A binder for this site on phosphoribosyl-ATP pyrophosphatase has to deal with two kinds of chemistry at once. The helical surface is crowded with glutamates, which are costly to strip of water, yet among them lie exposed nonpolar and aromatic side chains.

Target sequence: MKNFETLFAELSEKAATRPAGSRTVAELESGVHGIGKKVVEEAAEVWMAAEYESDEAAAEEISQLLYHLQVLMLAKGLTLEDVYKHL

Starting antibody Fv: VH: QVQLVQSGAEVKKPGSSVKVSCKASGGITFYFGMSWVRQAPGQGLEYLGWIDYDDGETKYNEKFKGRVTITADKSTSTAYMELSSLRSEDTAVYYCARTFYRRRYKRWFIGYWGQGTMVTVSS VL: DVVMTQSPLSLPVTLGQPASISCRSSQSFVDSNGNTFLYWFQQRPGQSPRRLIYKATSRYSGVPDRFSGSGSGTDFTLKISRVEAEDVGVYYCMQNFEMPWTFGQGTKLEIK

Folding the sequences together gives this model.
Amino acid sequence: MKNFETLFAELSEKAATRPAGSRTVAELESGVHGIGKKVVEEAAEVWMAAEYESDEAAAEEISQLLYHLQVLMLAKGLTLEDVYKHL
Amino acid sequence: QVQLVQSGAEVKKPGSSVKVSCKASGGITFYFGMSWVRQAPGQGLEYLGWIDYDDGETKYNEKFKGRVTITADKSTSTAYMELSSLRSEDTAVYYCARTFYRRRYKRWFIGYWGQGTMVTVSS
Amino acid sequence: DVVMTQSPLSLPVTLGQPASISCRSSQSFVDSNGNTFLYWFQQRPGQSPRRLIYKATSRYSGVPDRFSGSGSGTDFTLKISRVEAEDVGVYYCMQNFEMPWTFGQGTKLEIK
Repeated sequence: MKNFETLFAELSEKAATRPAGSRTVAELESGVHGIGKKVVEEAAEVWMAAEYESDEAAAEEISQLLYHLQVLMLAKGLTLEDVYKHL
Repeated sequence: QVQLVQSGAEVKKPGSSVKVSCKASGGITFYFGMSWVRQAPGQGLEYLGWIDYDDGETKYNEKFKGRVTITADKSTSTAYMELSSLRSEDTAVYYCARTFYRRRYKRWFIGYWGQGTMVTVSS
Repeated sequence: DVVMTQSPLSLPVTLGQPASISCRSSQSFVDSNGNTFLYWFQQRPGQSPRRLIYKATSRYSGVPDRFSGSGSGTDFTLKISRVEAEDVGVYYCMQNFEMPWTFGQGTKLEIK
């Protein structure tokens, strides 16, 4: 089962190797503005699912928000430690 | 919790109009709209139409031949449904239902329902 | 308009026994991701409709797990694994595939 740390390792590898057809590479290439827009959109999905649907739907949308936050971290060159030290 | 509060029961004569209001608590308009559904006594549910609170876009059931008008006042989080040229067969409970948008599906979905407003059309 | 056809229209059930309600659509729909936009609602006597199931199979928060939805394409089913007294009411399916959104005729569930 994937967690935040193993997902980041996977996305870091995709950022480095840039495999053809990668959704992560395409999003990275959209730049901080494009990625930031995805983060805001997914946060809204988390809200709608949590308030109006189900715990399962909310968990799915939270996982997608976490994904986009990690793509933003890669675009900014942030590490897990950079983020965790503020927790 | 979001609650929907509808205006009170109405008794109308044939040929007149009725305007039912539906106020949502919470005041938020983005990603939200309102659907209207009616139910004649002893009958099933019938969809009337819907409004997007943000841009005012509406969609109507063509069955009503332009007799239904749905509007919204964003400042009060209130939607309105007006039905004109009333007939006895328009006697029904009229429900509003909070409608919300999911970008993942690019679609609007029905959320919570109001308590209903009885409209009676009689001579 | 998409026609939604429910059966049975009347469903007497013994308390504690399972119940099954069928809904059939006049059109077969699959979005590009395989989602089916079918709802089930419950209307208890004298009350507004209450959401039970969305996207054919997903329960809303607060809906007991004895309620389940299944089906795809044109044929859908709502099941109640063990009917309780509070389940008395009318059950409606609704399609959200195209406007106007349309409901089935309703299935009245009663305790024998």

Binder residues carry H: or L: for the heavy or light chain, target residues have no prefix, and numbering runs sequentially along each chain. All structures and binding effects here are computed predictions, and none has been measured.

At the start, CDR-H1 lies over A44, W47, M48 and Y52. CDR-H3 shares M48 and Y52 and sends a run of arginines toward the glutamates, while the light chain meets the end of the helix, from Y52 to S54. Each variant is compared with the baseline, meaning the best design so far.

## Variant 1: H:Y31L

H:Y31L leaves computed binding about where it was. The CDR-H1 tyrosine rests against A44 and M48, and leucine covers the same nonpolar patch, while H:R102 picks up packing against E45. The ring and hydroxyl seem dispensable here, but the swap is not carried forward.

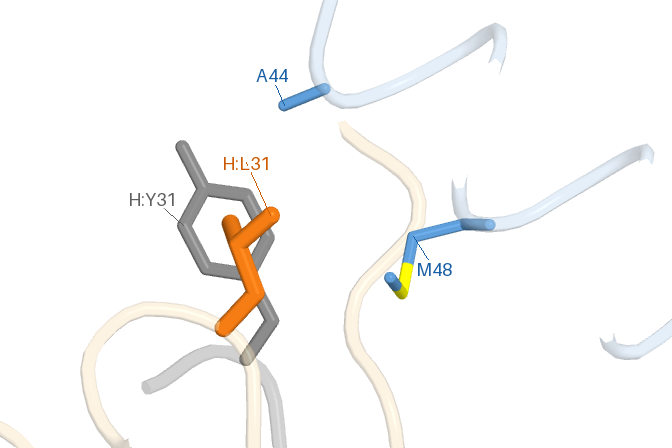
H:Y31L beside A44 and M48, with the old side chain in gray, the new one in orange and target residues in blue. Dashes in these pictures mark polar contacts in a single prediction; the text goes by what most predictions agree on, which may be fewer bonds.

## Variant 2: H:Y112R

With H:Y112R, the modelled interaction gets weaker. This tyrosine at the end of CDR-H3 leans on Y52 and hydrogen-bonds to the E51 backbone. The arginine cannot be placed reliably, so the cause is uncertain, but an acidic target evidently does not reward positive charge everywhere.

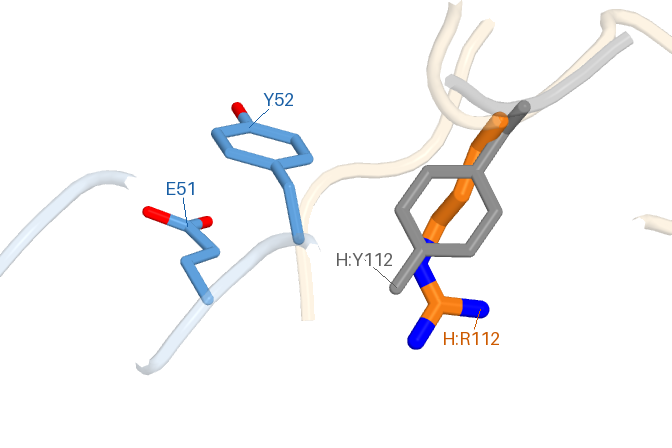
H:Y112R with target residues E51 and Y52.

## Variant 3: L:Y54I

The framework swap L:Y54I ranks lower. Tyrosine lies against E53 and makes a hydrogen bond to S54. Isoleucine's position is uncertain, but its short, branched side chain has no hydrogen-bonding group and may not reach the target as well. The tyrosine stays.

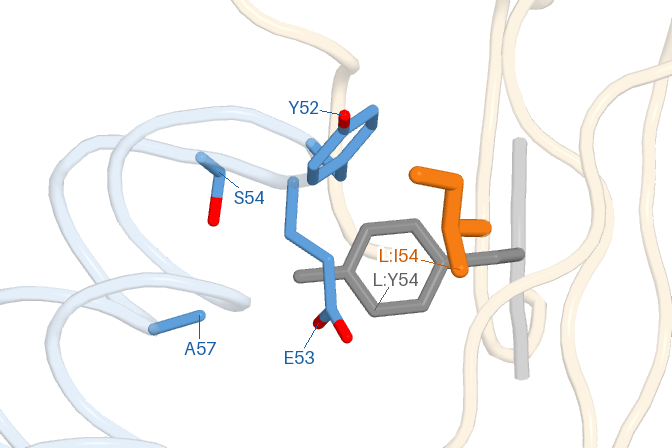
L:Y54I with target residues Y52, E53, S54 and A57.

## Variant 4: L:S58K

L:S58K makes no appreciable difference to the ranking. The CDR-L2 serine has no consistent contact with the target, and lysine only grazes E56. A charge pair this loose probably stays well hydrated and contributes little. The baseline is unchanged.

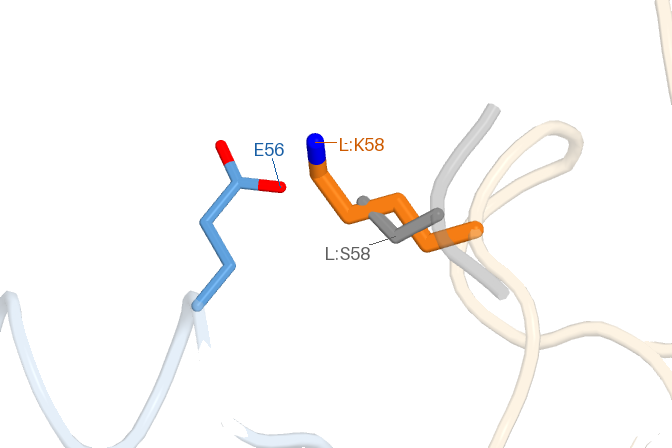
L:S58K with target residue E56.

## Variant 5: H:R102N

H:R102N is predicted to impair binding. This CDR-H3 arginine forms salt bridges with E45, E53 and E61 and also packs against E53. There is no dependable geometry for the asparagine, but a short, neutral amide is unlikely to replace a long cation shared among carboxylates.

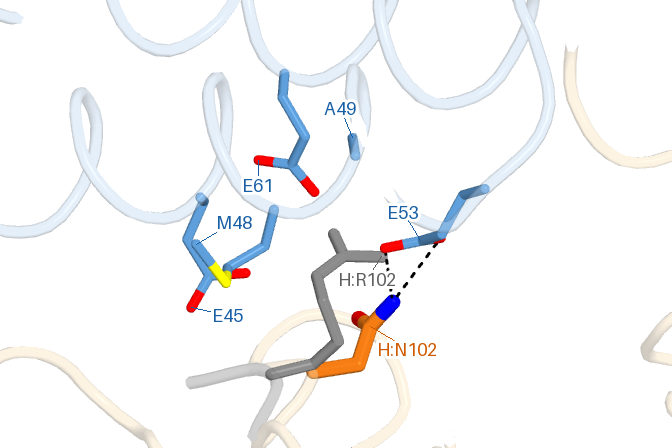
H:R102N amid target residues E45, M48, A49, E53 and E61.

## Variant 6: L:Y60N

Computed binding goes down with L:Y60N. The CDR-L2 tyrosine rests on E53, whereas the prediction leaves asparagine's placement unsettled. A small polar residue plausibly offers too little packing surface, and the starting design remains the baseline.

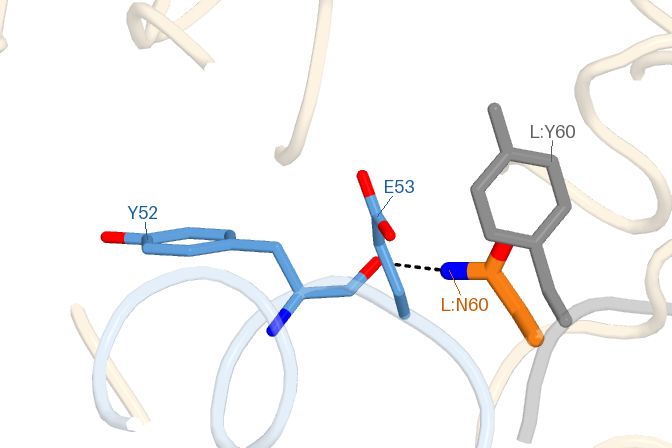
L:Y60N next to target residues Y52 and E53.

## Variant 7: H:R104Q

H:R104Q weakens the modelled interaction. The arginine pairs with E42 and E61, packs along E61, and hydrogen-bonds to E45 through its own backbone. Glutamine has no trustworthy pose to inspect, so the loss of charge is a likely explanation that the structure cannot confirm.

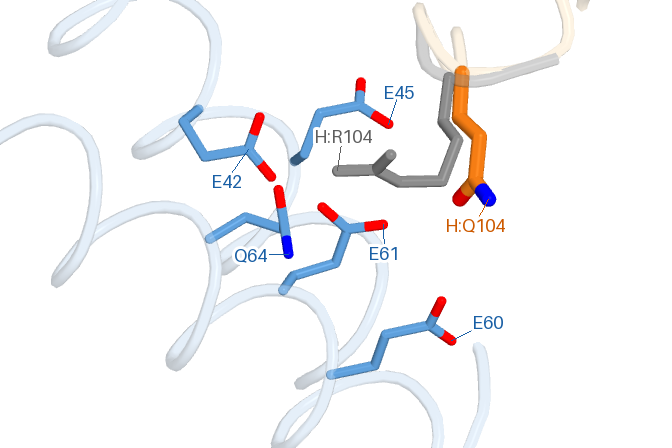
H:R104Q among target residues E42, E45, E60, E61 and Q64.

## Variant 8: H:Y112N

H:Y112N ranks about level with the baseline and is not adopted. It removes the tyrosine that touches Y52 and the E51 backbone, and the asparagine's own position is unclear. The contacts do not explain why this is tolerated when arginine is not, but losing the ring cannot be the whole reason for the H:Y112R result.

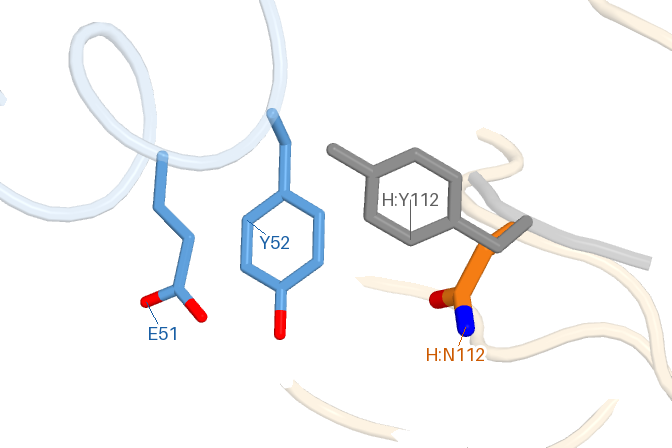
H:Y112N with target residues E51 and Y52.

## Variant 9: L:Y60L

L:Y60L is predicted to improve binding and becomes the baseline. Leucine packs against E53 as tyrosine did, while nearby L:Y54 moves its hydrogen bond from S54 to E53. Glutamate has a hydrocarbon stem beneath its charge, and leucine may fit that stem better than either a bulky ring or a polar asparagine. The redirected hydrogen bond may also contribute.

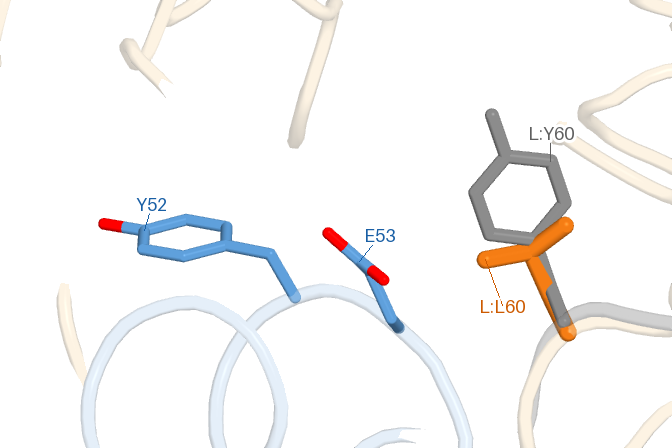
L:Y60L next to target residues Y52 and E53.

## Variant 10: H:F100Y

With H:F100Y, computed binding goes up, and the swap is kept. The CDR-H3 ring stays on M48 and Y52, and now also packs against E53 and hydrogen-bonds to it. The hydroxyl appears to add a polar partner without sacrificing the aromatic fit. That seems to outweigh the loss, in this model, of the bond between L:S61 and the E53 backbone.

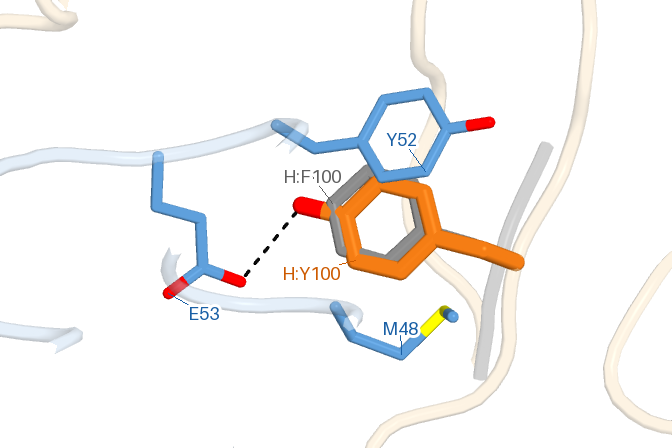
H:F100Y against target residues M48, Y52 and E53.

## Variant 11: H:R102H/L:L60N

The pair H:R102H/L:L60N ranks far lower. In the baseline, H:R102 bridges E45, E53 and E61 and packs against E45, M48 and E61, while L:L60 covers E53. Neither replacement can be located with confidence. Histidine is shorter than arginine and mostly neutral, and asparagine gives up leucine's nonpolar surface. Both could hurt, and their shares cannot be separated.

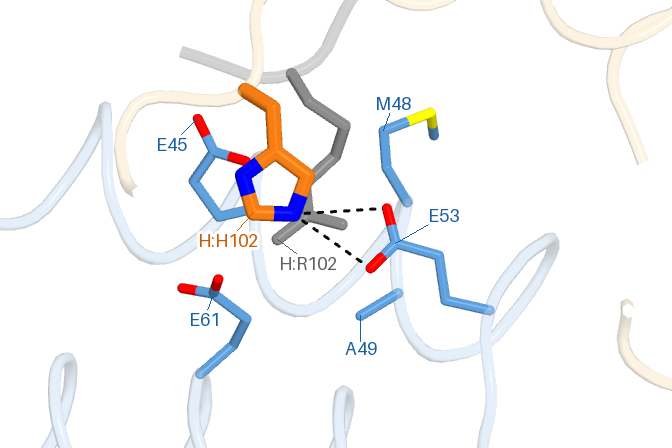
The H:R102H swap with target residues E45, M48, A49, E53 and E61.

## Variant 12: H:G111L/L:L60Q

The modelled interaction gets weaker with H:G111L/L:L60Q. Leucine at H:111 turns a glancing contact with Y52 into real packing, but glutamine at L:60 leaves E53 and only brushes Y52. Elsewhere, H:R98 comes off Y52, H:Y112 loses its bond to the E51 backbone, and H:R102 stops packing against E45. New packing of H:Y31 on M48 and H:R103 on E45 does not compensate. Crowding around Y52, polarity at L:60, or both may be responsible, and neither swap is kept.

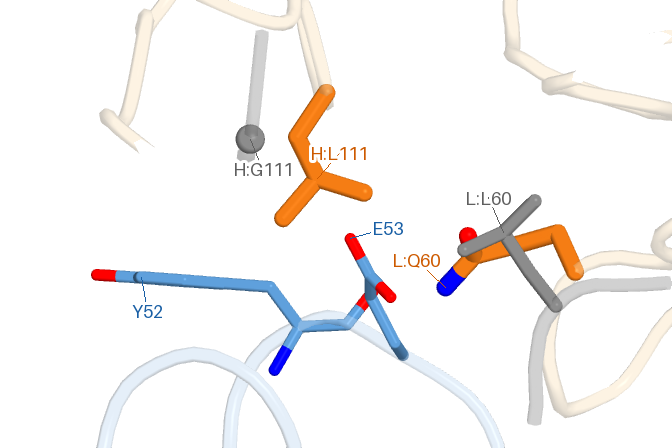
H:G111L/L:L60Q around target residues Y52 and E53.

## Variant 13: H:R103F/H:R104K

Computed binding holds roughly steady with H:R103F/H:R104K, so the baseline stands. Phenylalanine gives up the salt bridge to E41 but still packs there and extends onto E45. Lysine keeps a salt bridge to E61, exchanges E42 for E60, and loses arginine's packing on E61. Both backbones stay bonded to E45. From this pair alone, the swaps could be neutral or could cancel.

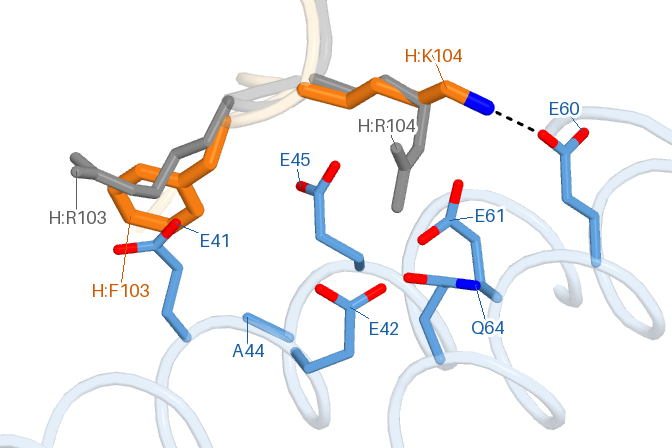
H:R103F/H:R104K with target residues including E41, E42, E45, E60 and E61.

## Variant 14: H:R103F

On its own, H:R103F ranks higher and joins the baseline. The ring again lies across E41 and E45 with the backbone hydrogen bond to E45 intact. Covering these glutamates is apparently worth more than the old salt bridge to E41. The comparison also implies that H:R104K cancels this gain in the previous variant, so charge alone does not seem sufficient at H:104.

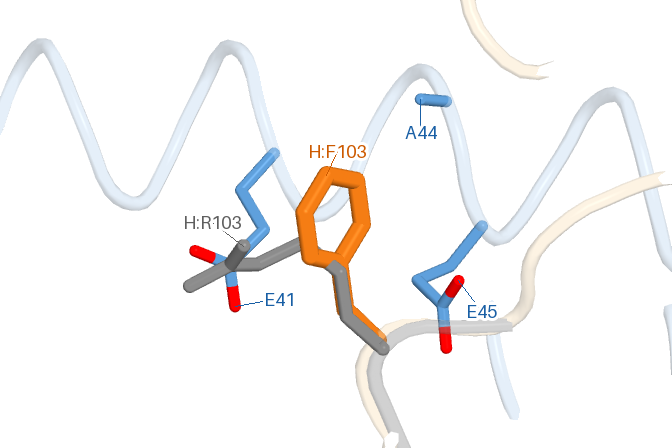
H:R103F over target residues E41, A44 and E45.

## Variant 15: H:F30R/H:Y31L

H:F30R/H:Y31L strengthens the modelled interaction, and both swaps are carried forward. Neither residue at H:30 makes a lasting target contact. In the baseline H:Y31 reaches only A44, whereas leucine touches A44 and M48. H:T29 also takes over from H:I28 on W47, and H:F103 gains contact with A44. A small loop adjustment or long-range attraction to the acidic surface could be at work. H:Y31L was neutral in an earlier background and H:F30R is never tested alone, so the credit stays with the pair.

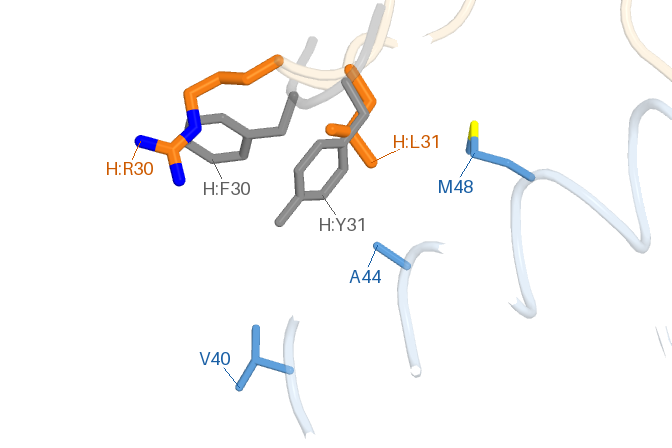
H:F30R/H:Y31L near target residues V40, A44 and M48.

## Variant 16: H:F103W

H:F103W brings computed binding down. Tryptophan keeps the contacts with E41 and A44 and the backbone bond to E45, but loses phenylalanine's packing against E45. The larger indole may be unable to settle as closely on this stretch of helix, and phenylalanine stays.

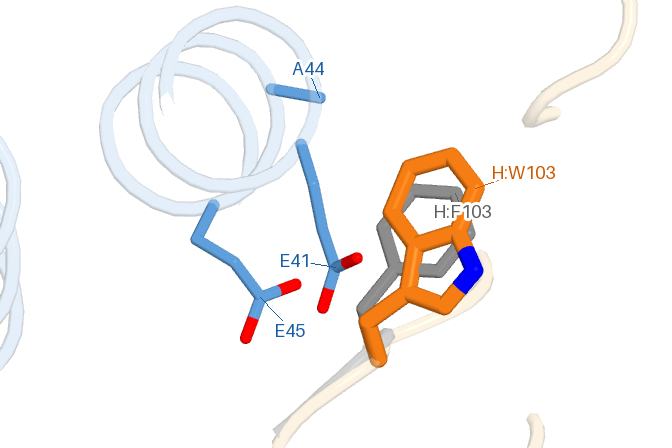
H:F103W over target residues E41, A44 and E45.

## Variant 17: H:R104N

H:R104N ranks below the baseline. Asparagine hydrogen-bonds to E42, E45 and E61, retains the backbone bond, and packs on E45 instead of E61. The salt bridges are gone, however, and H:L31 slips off M48. As the glutamine variant also suggests, a neutral amide seems a poor substitute for arginine among these carboxylates.

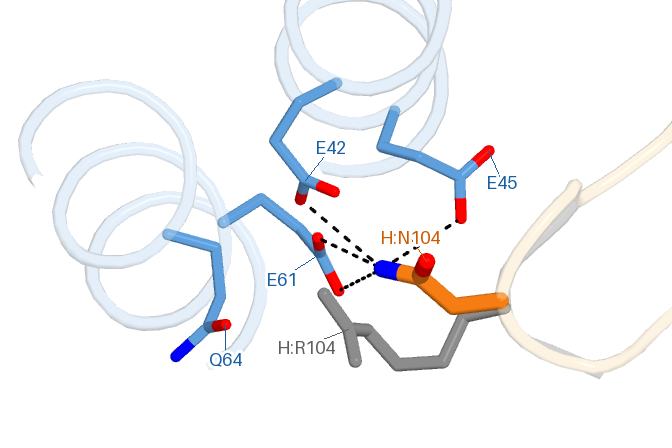
H:R104N among target residues E42, E45, E61 and Q64.

## Variant 18: H:R102I

H:R102I is predicted to impair binding severely. Arginine supplies both packing on E45, M48 and E61 and salt bridges to E45, E53 and E61. No reliable placement emerges for isoleucine, but it can offer those carboxylates neither charge nor side-chain hydrogen bonds, which probably explains the drop.

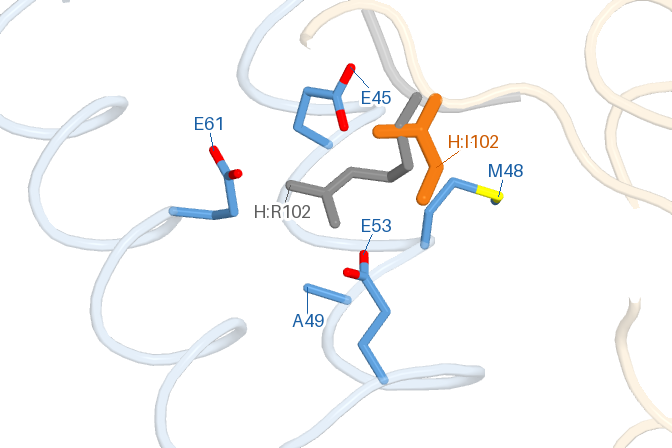
H:R102I amid target residues E45, M48, A49, E53 and E61.

## What this target wants

The best design is variant 15, which carries H:F30R/H:Y31L/H:F100Y/H:R103F/L:Y60L. It ranks far higher than the start, although its interface is predicted with only moderate confidence.

Final sequence: VH: QVQLVQSGAEVKKPGSSVKVSCKASGGITRLFGMSWVRQAPGQGLEYLGWIDYDDGETKYNEKFKGRVTITADKSTSTAYMELSSLRSEDTAVYYCARTYYRFRYKRWFIGYWGQGTMVTVSS VL: DVVMTQSPLSLPVTLGQPASISCRSSQSFVDSNGNTFLYWFQQRPGQSPRRLIYKATSRLSGVPDRFSGSGSGTDFTLKISRVEAEDVGVYYCMQNFEMPWTFGQGTKLEIK

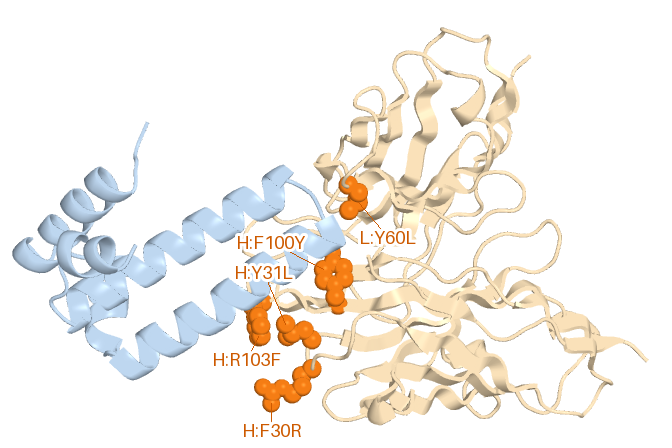
The final complex, with the target in pale blue, the binder in pale orange and side chains that differ from the start as orange spheres.

The predictions favor arginine where it can reach into a cluster of carboxylates: H:R102 among E45, E53 and E61, and H:R104 between E42 and E61. Where a side chain lies alongside glutamates, they favor nonpolar packing of moderate size, as with H:F103 over E41, A44 and E45, and L:L60 against E53.

Tyrosine suits H:100 and L:54, where it can both pack against E53 and hydrogen-bond to it. H:T29, H:L31 and H:F32 join H:Y100 in covering the patch formed by A44, W47, M48 and Y52. H:R98 and H:Y112 also rest on Y52, and H:Y112, L:R51 and L:S61 hydrogen-bond to the target backbone from E51 to E53.

The predictions argue against neutral replacements at H:102 or H:104, asparagine at L:60, isoleucine at L:54, tryptophan at H:103 and arginine at H:112. Even on so acidic a surface, they favor choosing between charge and packing one position at a time.